Student: I want to learn what makes an antibody Fv better against a phosphopantetheine-binding protein from Streptomycetaceae. These are the sequences I start from.
Target: MTAPMSSGPTLQEFTALCADILGVPELAPESNFFDEGGDSISAARLAVELDERWELQIDMFEIFTAANIHELHSGMSEALSVE
Starting Fv (VH, then VL): VH: QVQLQQSGADLVRPGASVKLSCTASGFIIRRSIIHWVKQRPEQGLEWIGRILPGKGNTKYAPKFQDKATLTADTSSNTAYLQLSSLTSEDTAVYYCGRGNFLKSWGQGTTLTVSS VL: DIVMTQSQKLMSTSVGDRVSITCKASQIVENFVAWYQQKPGQSPKPLIYLNGNLATGVPDRFTGSGSGTDFTLTINNVQSDDLADYFCLQIYSQHPTFGAGTKLELK

This is the structural model for those sequences.
């Protein structure tokens, strides 16, 4: 078990951010952002919030193509991992 | 404060290669998207490509696919643009830029390709 | 590729005027348009992102508007410091493209 990624959101923090942007009380990490009411504007908001809160810049194409919130978060965490 | 410091002006011969650098301060490139843009007076601004230094993923405009190579060194917080098989068409100012909306720009590097 | 057309290459204005610089996309780009200012010898400076949002430090006399394919940068109460080149950019596609630019100069 590696040390937590102190410079990026946890899955819980990321899922909560997605819920907040979509205006819903909570989400399962297996939910698809767009099935839960996301659109191109909310995806852009998600990218902006990640940059503002964690200084983490994600390519918006990755948001559009992720199968679910968990997959999207895993891709971000992989980019920040030390090997 | 965020800054992108680019390497100095360069004069090179046709057929050579050059590697331009873009060093970040005030942010960590491993967490960033770094774009490269070419500017010529008559051709305007042209997007070359971008790199995600954390993963090493790149994307290039088709025009630059065989001309440009984007790399990054996260330990030195530096992104690189390598240009190969230089011709007079490569004479330009080259900028690096940060983020999805290019919200921070380097000062530019003037490259002159001349015999 | 998505072509961004700035139909006016040169616009003449006076201090205090209101000017509108247009940018037309060759296909729908939604709100994924940004605007940049560039002065001679300088790198581009961000003005507007996501069509209507001001970049940090940009005065609110700059506004971005439009939708779909037709976008406008409006400068109210033009100042001499606003005389520069202006470029639009789309980032809707994976191949961002710039407009050719509009130069704003004094009459």
């Amino acid at each position: 078990m590696t040390a937590p990624m102190s410079s990026g959101p946890t899955l819980q923090e990321f899922t909560a951010l997605c819920a907040d942007i979509l205006g819903v009380p909570e989400l399962a990490p297996e939910s698809n952002f767009f099935d839960e009411g996301g659109d191109s504007i909310s995806a852009a908001r998600l990218a902006v919030e990640l940059d503002e809160r964690w200084e983490l810049q994600i390519d918006m194409f990755e948001i559009f193509t992720a199968a679910n919130i968990h997959e999207l978060h895993s891709g971000m965490s992989e980019a920040l991992s030390v090997e | 404060q965020v800054q992108l410091q680019q390497s100095g002006a360069d004069l090179v011969r046709p057929g050579a290669s050059v590697k331009l650098s873009c060093t970040a301060s005030g942010f960590i490139i491993r967490r960033s998207i770094i774009h490269w843009v070419k500017q010529r007076p008559e051709q305007g601004l042209e997007w070359i490509g971008r790199i995600l230094p954390g993963k090493g993923n790149t994307k290039y405009a088709p025009k630059f696919q065989d001309k440009a190579t984007l790399t990054a060194d996260t330990s030195s917080n530096t992104a690189y643009l390598q240009l190969s098989s230089l011709t007079s068409e490569d004479t330009a100012v080259y900028y690096c830029g940060r983020g999805n909306f290019l919200k921070s720009w380097g000062q530019g590097t003037t490259l002159t390709v001349s015999s | 590729d998505i072509v961004m057309t700035q139909s006016q290459k040169l616009m003449s204005t006076s201090v205090g005027d209101r000017v509108s610089i247009t940018c037309k996309a060759s296909q729908i780009v939604e709100n994924f348009v940004a605007w940049y200012q560039q002065k001679p010898g300088q790198s581009p400076k961000p003005l507007i992102y996501l069509n209507g949002n001001l970049a940090t430090g940009v005065p609110d006399r700059f506004t971005g508007s439009g939708s779909g394919t037709d976008f406008t940068l409006t400068i109210n109460n033009v100042q001499s410091d606003d005389l520069a080149d202006y470029f639009c950019l789309q980032i809707y596609s994976q191949h961002p493209t710039f407009g050719a630019g509009t130069k704003l100069e004094l009459k």
How does this first design sit on the target?

Tutor: Residues are numbered sequentially along each chain, with H: for heavy and L: for light; anything without a prefix belongs to the target. The structures and the effects of mutations are all plausible but untested predictions from a structural model, not measurements. In that model the heavy chain covers the loop from Leu56 to Asp59 and reaches the end of the last helix at Leu80. H:Arg31 hydrogen-bonds to the backbone of Ser7, Trp54 and Glu55, while H:Ile33 and H:Gly99 use their own backbones to bond with Gln57. Three opposite-charge pairs help: H:Arg50 with Asp59, H:Lys55 with Glu62 and H:Lys103 with Asp51. The light chain rests on the helix of Ser40, Ile41 and Ala44, and on Met60 and Phe61 beside it.

Student: Take the mutant with H:L102F and L:Q94E. H:Leu102 has no steady target contact, and L:Gln94 lies against Phe61. What happens?

Tutor: This mutant is predicted to bind more tightly, so it becomes the parent sequence. L:Glu94 still lies against Phe61 but comes close to Asp59, a like charge, so charge there doesn't explain the gain. H:Phe102 still touches nothing on the target, though its neighbour H:Phe101 now reaches Val48. That extra nonpolar contact may contribute; the two mutations can't be separated.

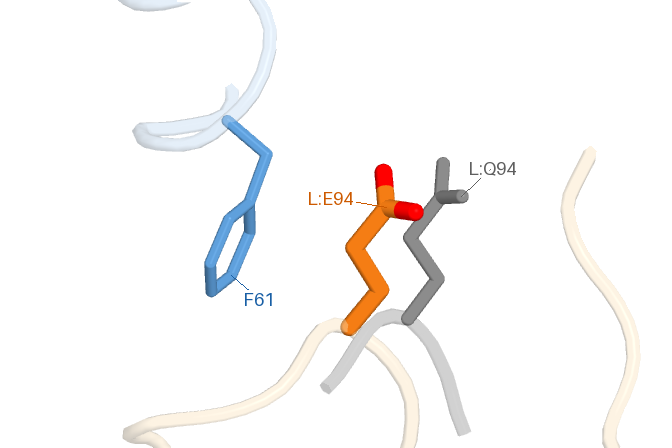
L:Q94E beside Phe61, with the old side chain in gray, the new one in orange and the target's residues in blue. Here and below, any dashes link polar atoms that lie close in one sampled model; the text goes by what most predictions agree on, which may be fewer bonds.

Student: Next, L:N31A with L:F32L. L:Asn31 only grazes Ile41, while L:Phe32 is in contact with Ser40, Ile41, Ala44 and Met60.

Tutor: The pair is predicted to stabilize the complex, and both mutations join the parent sequence. L:Ala31 still just grazes Ile41. L:Leu32 keeps Ser40, Ile41 and Met60 but gives up Ala44, and H:Asn100 loses its packing on Met60. Contacts shrink, so they don't account for the improvement; perhaps a smaller nonpolar side chain simply fits this patch more easily.

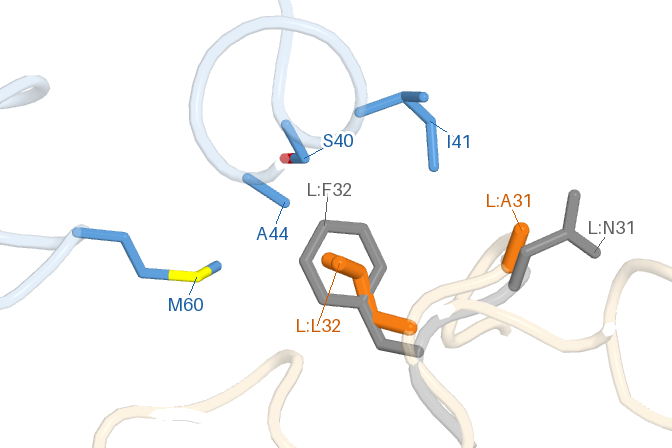
L:F32L and L:N31A near Ser40, Ile41, Ala44 and Met60.

Student: What about L:L32M together with L:L50F? L:Leu32 covers Ser40, Ile41 and Met60, and L:Leu50 sits on Ala44.

Tutor: This one is predicted to be harmful, and the parent sequence stays. L:Met32 swaps Ile41 for Ala44, and L:Phe50 spreads over Ile41, Ala44 and Arg45. The contact list actually grows, so it doesn't explain the loss. More touching is not automatically better.

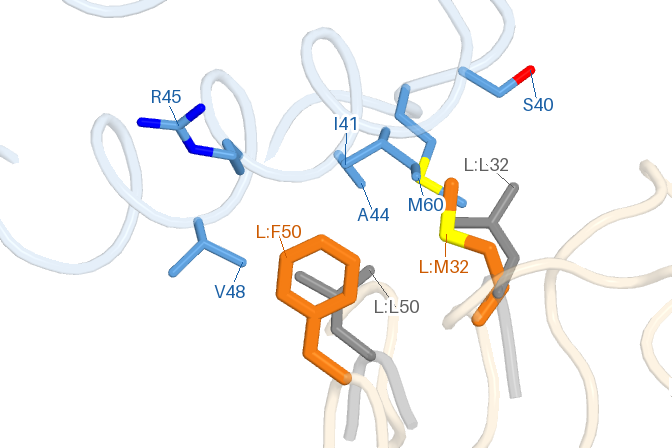
L:L32M and L:L50F near Ser40, Ile41, Ala44, Arg45, Val48 and Met60.

Student: Now three heavy-chain mutations: H:R31Q, H:S32Y and H:K55H. H:Arg31 hydrogen-bonds to the backbone of Ser6, Ser7, Trp54 and Glu55 and packs against Ser7, Leu56 and Leu80. H:Ser32 grazes Gln57, and H:Lys55 pairs with Glu62 and rests on Ala79.

Tutor: The combination is predicted to destabilize the complex strongly, so it is dropped. H:Gln31 keeps only the side-chain bond to Glu55's backbone, and H:His55 loses the pairing with Glu62. H:Tyr32 does gain hydrogen bonds, to Asp51 and to Glu55's backbone, yet H:Ile33 and H:Gly99 both lose their backbone bonds to Gln57. A likely reading is that the new contacts don't repay those losses, though no single mutation can be blamed.

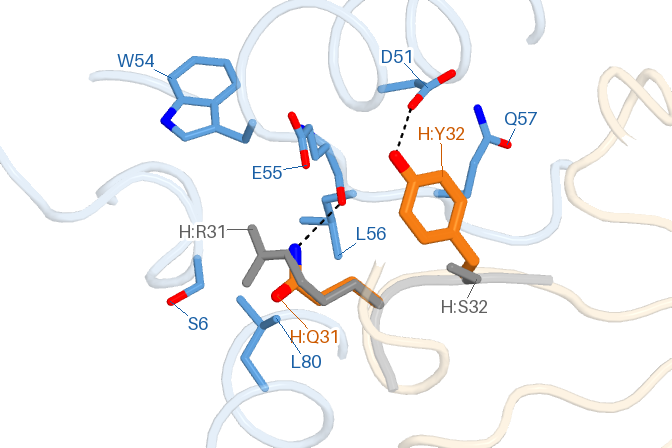
H:R31Q and H:S32Y near Ser6, Asp51, Trp54, Glu55, Leu56, Gln57 and Leu80.

Student: Suppose H:S32A comes with H:N100L. H:Ser32 barely meets Gln57, and the side chain of H:Asn100 hydrogen-bonds to the backbone of Ile58 and Met60.

Tutor: Together they are predicted to be harmless: no real change, and no replacement of the parent. H:Ala32 grazes Gln57 just as serine did. H:Leu100 gives up both hydrogen bonds and packs on Met60 instead. Nonpolar contact may be making up for the lost polar ones.

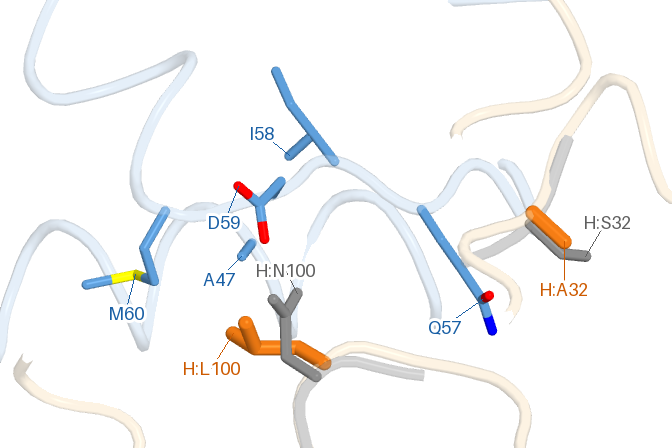
H:N100L and H:S32A near Ala47, Gln57, Ile58, Asp59 and Met60.

Student: Back to H:Arg31, with its bonds to the backbone of Ser6, Ser7, Trp54 and Glu55. This mutant has H:R31M, plus L:S93T, where the serine only skims Phe61.

Tutor: Predicted binding stays about level, and the parent is kept. H:Met31 loses every side-chain hydrogen bond but still packs on Leu56 and Leu80, and the backbone-to-backbone bond with Gln57 survives. Methionine's long nonpolar side chain probably suits those two leucines. L:Thr93 skims Phe61 as before.

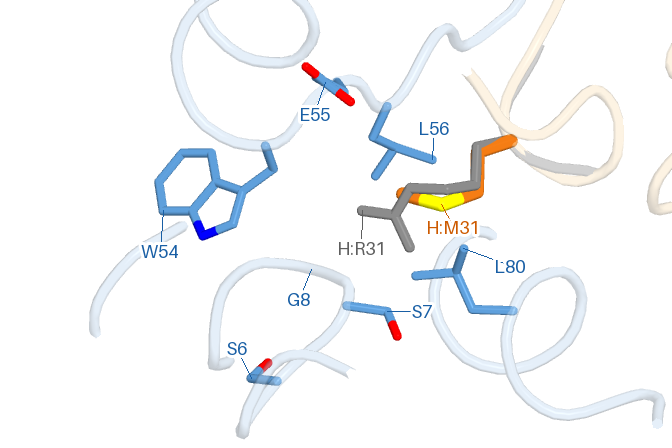
H:R31M near Ser6, Ser7, Gly8, Trp54, Glu55, Leu56 and Leu80.

Student: And H:R30E with L:L32V? H:Arg30 packs on Leu80 and Val82; L:Leu32 touches Ser40, Ile41 and Met60.

Tutor: The mutant is predicted to bind more weakly than the parent, which remains in place. H:Glu30 loses its packing and ends up near Glu83, so like-charge repulsion is a plausible cost. L:Val32 is shorter and no longer reaches Ile41. L:Glu30 gains hydrogen bonds to Ser40, evidently not enough to compensate.

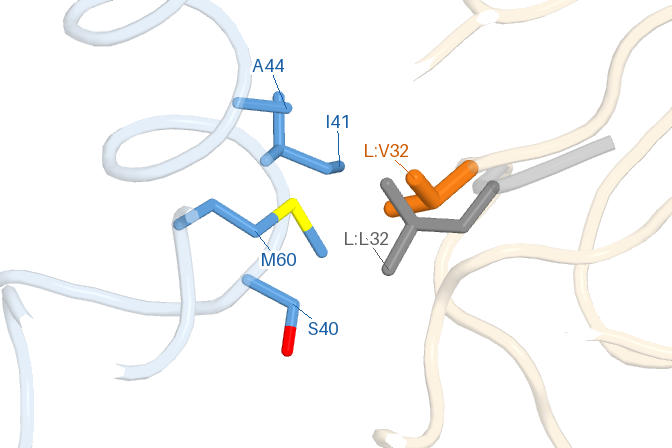
L:L32V near Ser40, Ile41, Ala44 and Met60.

Student: Try H:G54D and L:Y49N. H:Gly54 brushes Ala79 and Val82, and L:Tyr49, a framework residue, brushes Val48 and Glu52.

Tutor: That is predicted to be harmful, so neither mutation is carried forward. H:Asp54 packs on Ala79, but H:Lys55 switches its charge pairing from Glu62 to Glu78 and leaves Ala79. L:Asn49 loses touch with the target. Adding a negative charge close to the acidic Glu78 is one likely drawback.

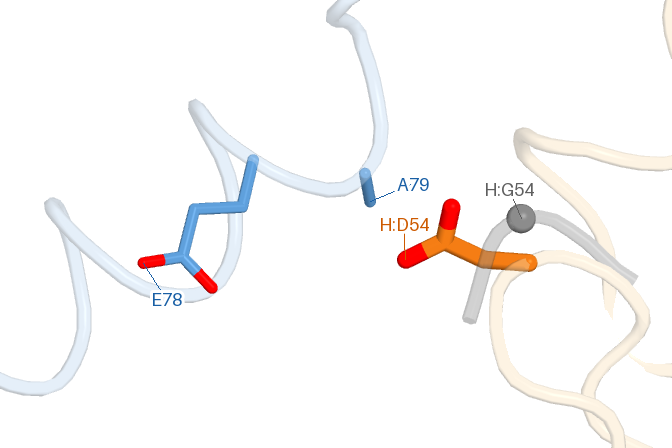
H:G54D near Glu78 and Ala79.

Student: What if H:R50H removes the arginine paired with Asp59, while L:L32I changes the leucine on Ser40, Ile41 and Met60?

Tutor: Little changes: the mutant is predicted to be harmless, and the parent sequence stands. H:His50 barely meets Asp59, but H:Lys59 now forms a salt bridge with that residue, which may preserve the charge match. L:Ile32 keeps only Ser40, while L:Glu30 gains a hydrogen bond to it.

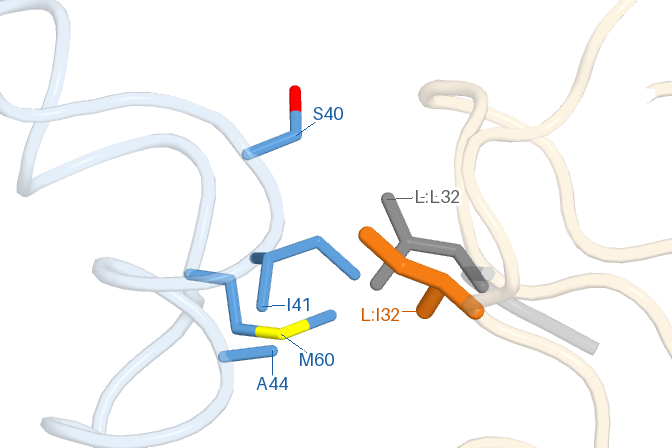
L:L32I near Ser40, Ile41, Ala44 and Met60.

Student: Here is another heavy-chain trio: H:S32R, H:R50Y and H:G99S. The serine grazes Gln57, the arginine pairs with Asp59, and the glycine's backbone bonds with Gln57.

Tutor: A large loss: this mutant is predicted to destabilize the complex severely, and the parent stays. The model can't settle on a trustworthy arrangement, so there are no new contacts to interpret. One suspicion is that three larger or reshaped side chains crowd the centre of the interface, but which of them matters is unknown.

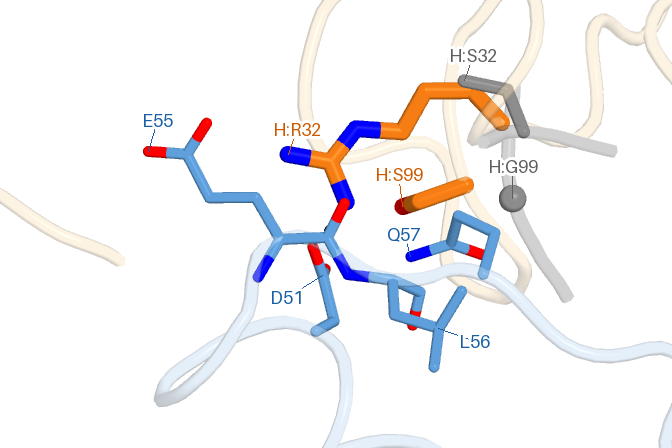
H:S32R and H:G99S near Asp51, Glu55, Leu56 and Gln57.

Student: On the light chain, L:E30D joins L:L32A. L:Glu30 only skims Ser40 and Ile41, and L:Leu32 has its usual hold on Ser40, Ile41 and Met60.

Tutor: Binding is predicted to be weaker, so the parent is unchanged. L:Asp30 gains a hydrogen bond to Ser40, and L:Ala31 settles on Ile41. L:Ala32, however, has no steady contact at all. Alanine is probably too small to fill the space leucine occupied.

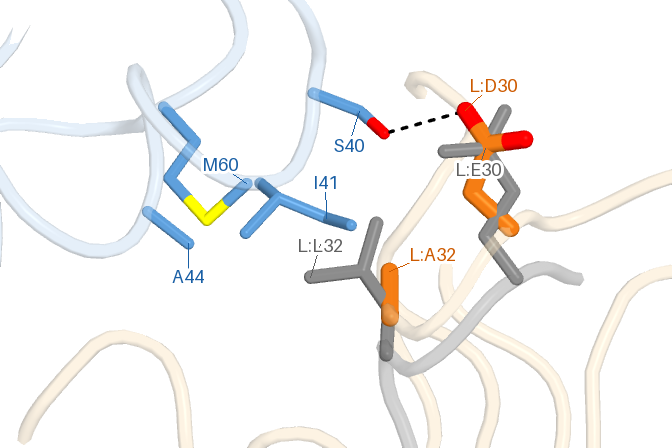
L:L32A and L:E30D near Ser40, Ile41, Ala44 and Met60.

Student: Then H:R31G with L:L32N, which alters the arginine bonded to several target backbones and the leucine on the Ser40 helix.

Tutor: The pair is predicted to be harmful and goes no further. H:Gly31 keeps only the backbone-to-backbone bond with Gln57, since it has no side chain to offer. L:Asn32 merely grazes Ser40, Ile41 and Ala44; a polar group is likely a poor match for that largely nonpolar patch. L:Glu30 gains contact with Ser40 and Ile41, and H:Arg98 with Gln57.

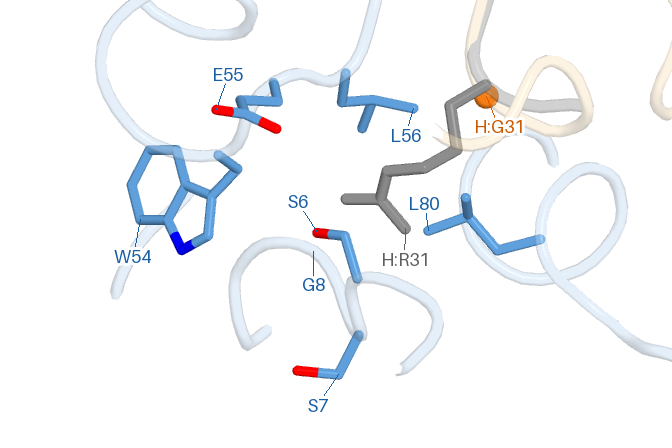
H:R31G near Ser6, Ser7, Gly8, Trp54, Glu55, Leu56 and Leu80.

Student: How about H:R31H, H:R50W and L:S93R together? The two arginines bond to the target backbones and to Asp59, and L:Ser93 skims Phe61.

Tutor: The model sees a strongly destabilized complex, so the parent holds. H:His31 keeps Leu80 and the backbone bond to Gln57 but loses its side-chain hydrogen bonds. H:Trp50 packs on Asp59 without a positive charge to offer it, a likely part of the cost. L:Arg93 finds no steady contact, and L:Glu94 leaves Phe61.

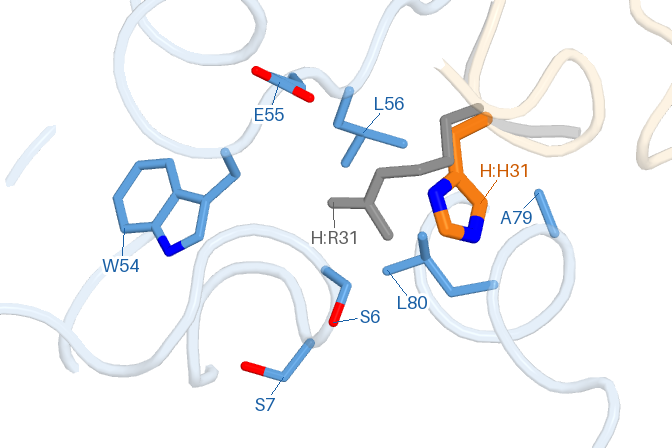
H:R31H near Ser6, Ser7, Trp54, Glu55, Leu56, Ala79 and Leu80.

Student: Consider H:L52G, H:N57I and L:A55Y. H:Leu52 packs on Asp59, H:Asn57 grazes Glu62, and L:Ala55 is clear of the target.

Tutor: This mutant is predicted to be about as good as the parent, which is retained. H:Gly52 drops its contact, H:Ile57 still grazes Glu62, and L:Tyr55 stays clear. H:Lys55 also loses Glu62 and Ala79, while H:Arg30 gains a hydrogen bond to Ala79's backbone. That new bond may offset part of the loss.

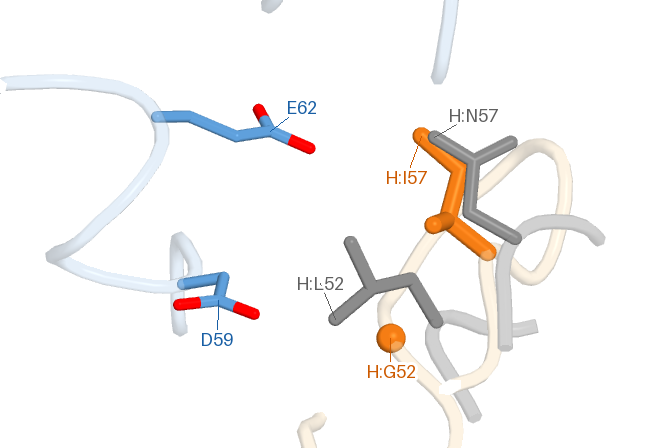
H:L52G and H:N57I near Asp59 and Glu62.

Student: And H:R50F, H:L52V and H:G99L? The first two positions meet Asp59, and the third bonds with Gln57 through its backbone.

Tutor: The trio is predicted to be very harmful, so all three are discarded. H:Phe50 packs on Asp59 but cannot pair with its charge. H:Val52 and H:Leu99 have no steady contact, and the bond to Gln57 is gone. L:Leu32 also lifts off Ser40 and Ile41. Losing the charge match and that backbone bond together is a reasonable suspect.

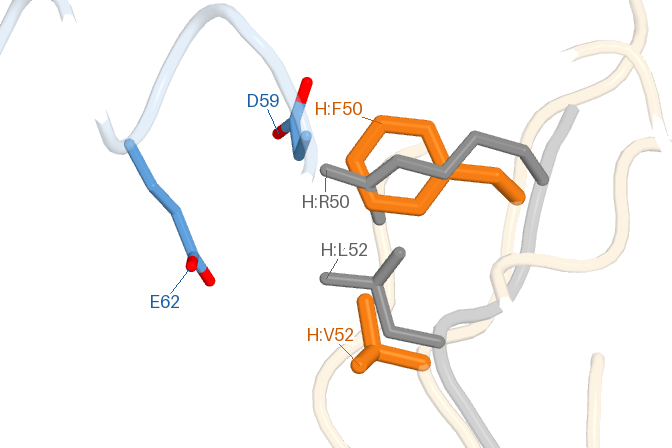
H:R50F and H:L52V near Asp59 and Glu62.

Student: One more change at H:Arg31, the residue bonded to the Ser6, Ser7, Trp54 and Glu55 backbones: H:R31F, with L:Y92D. L:Tyr92 lightly touches Ser40 and Phe61.

Tutor: It is predicted to bind more weakly, and the parent remains. H:Phe31 packs on Leu80 and keeps the backbone bond to Gln57, but its side chain can't hydrogen-bond and it leaves Leu56. L:Asp92 touches the same two residues as lightly as before. The lost hydrogen bonds may matter, although the light-chain mutation could share the blame.

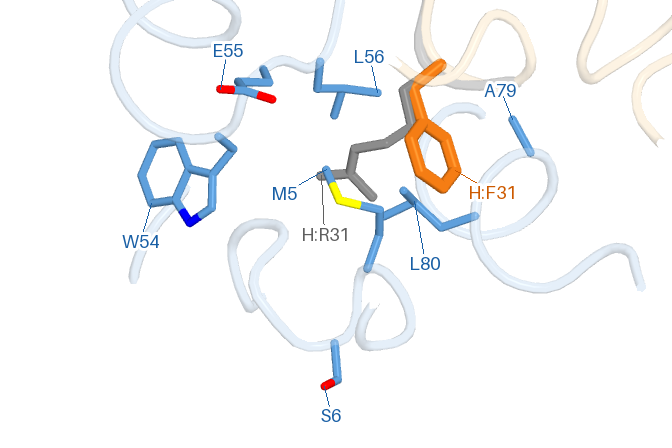
H:R31F near Met5, Ser6, Trp54, Glu55, Leu56, Ala79 and Leu80.

Student: What do H:S32A, H:L52G and L:A31K do? H:Ser32 grazes Gln57, H:Leu52 packs on Asp59, and L:Ala31 grazes Ile41.

Tutor: The prediction is essentially neutral, so the parent carries on. H:Ala32 and L:Lys31 graze the same residues as before, and H:Gly52 lets go of Asp59. H:Arg30 gains a hydrogen bond to Ser81's backbone, which may help balance that. L:Glu30 now lies near Asp39, a like charge.

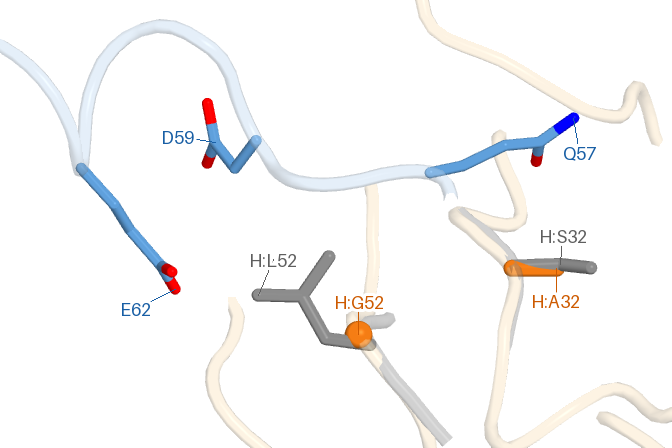
H:L52G and H:S32A near Gln57, Asp59 and Glu62.

Student: Now H:G54A, L:E30D and L:N51E. H:Gly54 brushes Ala79 and Val82, L:Glu30 skims Ser40 and Ile41, and L:Asn51 has no steady contact.

Tutor: This mutant is predicted to be helpful, and it replaces the parent sequence. H:Ala54 packs on Glu78 and Ala79, L:Asp30 packs on Ile41, and L:Glu51 forms a salt bridge with Arg45. H:Lys55 gives up Glu62 and Ala79 for Glu78, and H:Arg31 leaves Leu80. The new opposite-charge pair is a likely contributor, but the three mutations arrive together.

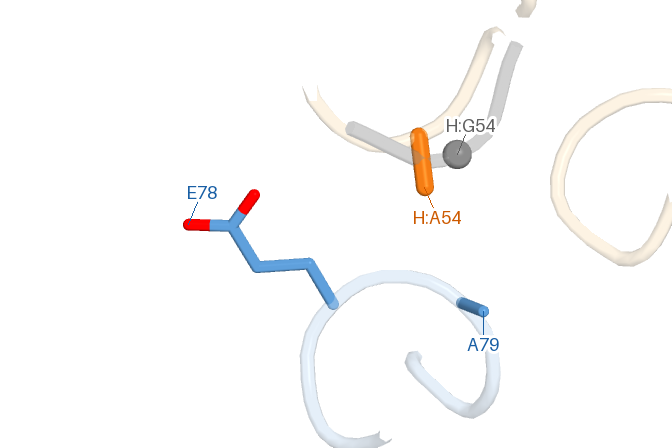
H:G54A near Glu78 and Ala79.

Student: Which sequence do we end with?

Tutor: That last mutant is the overall best, and it is predicted to bind far more tightly than the starting design. It carries H:L102F, L:Q94E, L:N31A, L:F32L, H:G54A, L:E30D and L:N51E.
Final Fv (VH, then VL): VH: QVQLQQSGADLVRPGASVKLSCTASGFIIRRSIIHWVKQRPEQGLEWIGRILPAKGNTKYAPKFQDKATLTADTSSNTAYLQLSSLTSEDTAVYYCGRGNFFKSWGQGTTLTVSS VL: DIVMTQSQKLMSTSVGDRVSITCKASQIVDALVAWYQQKPGQSPKPLIYLEGNLATGVPDRFTGSGSGTDFTLTINNVQSDDLADYFCLQIYSEHPTFGAGTKLELK

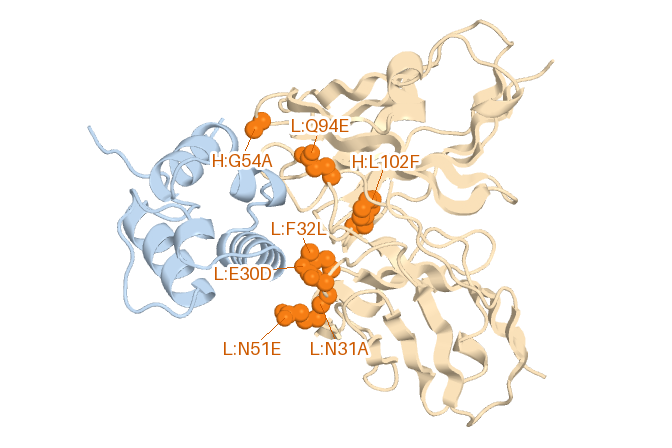
The whole final complex, with the target in pale blue, the binder in pale orange and the side chains that differ from the start as orange spheres.

Student: So what does this target want from a binder?

Tutor: On the heavy chain, the predictions favor a long side chain at H:31. Arginine reaches several target backbones, and methionine holds level by packing on Leu56 and Leu80. Glycine, phenylalanine, histidine and glutamine all appear in weaker mutants, always with other mutations. H:32 does well small: alanine matches serine, while tyrosine and arginine appear only in badly weakened combinations. Glycine at H:99 is worth keeping for its backbone bond to Gln57, though its replacements were never tested alone.

Facing Asp59, H:50 suits arginine; histidine is tolerated, perhaps because H:Lys59 can step in, but the large aromatics come only with heavy losses. H:52 is forgiving, since glycine there costs little in two mutants. Near Glu78 and Ala79, a small neutral alanine at H:54 looks better than an acid, and a positive charge at H:30 looks safer than a negative one.

On the light chain, L:32 wants a medium-sized nonpolar side chain against Ser40, Ile41 and Met60. Leucine is favored and isoleucine seems tolerable, while alanine and asparagine look like poor choices, and valine and methionine also sit in weaker mutants. An acid at L:51 can pair with Arg45. Overall, the predictions favor matching charges, keeping the backbone bonds to Gln57, and avoiding bulk at the centre, even when it adds contacts.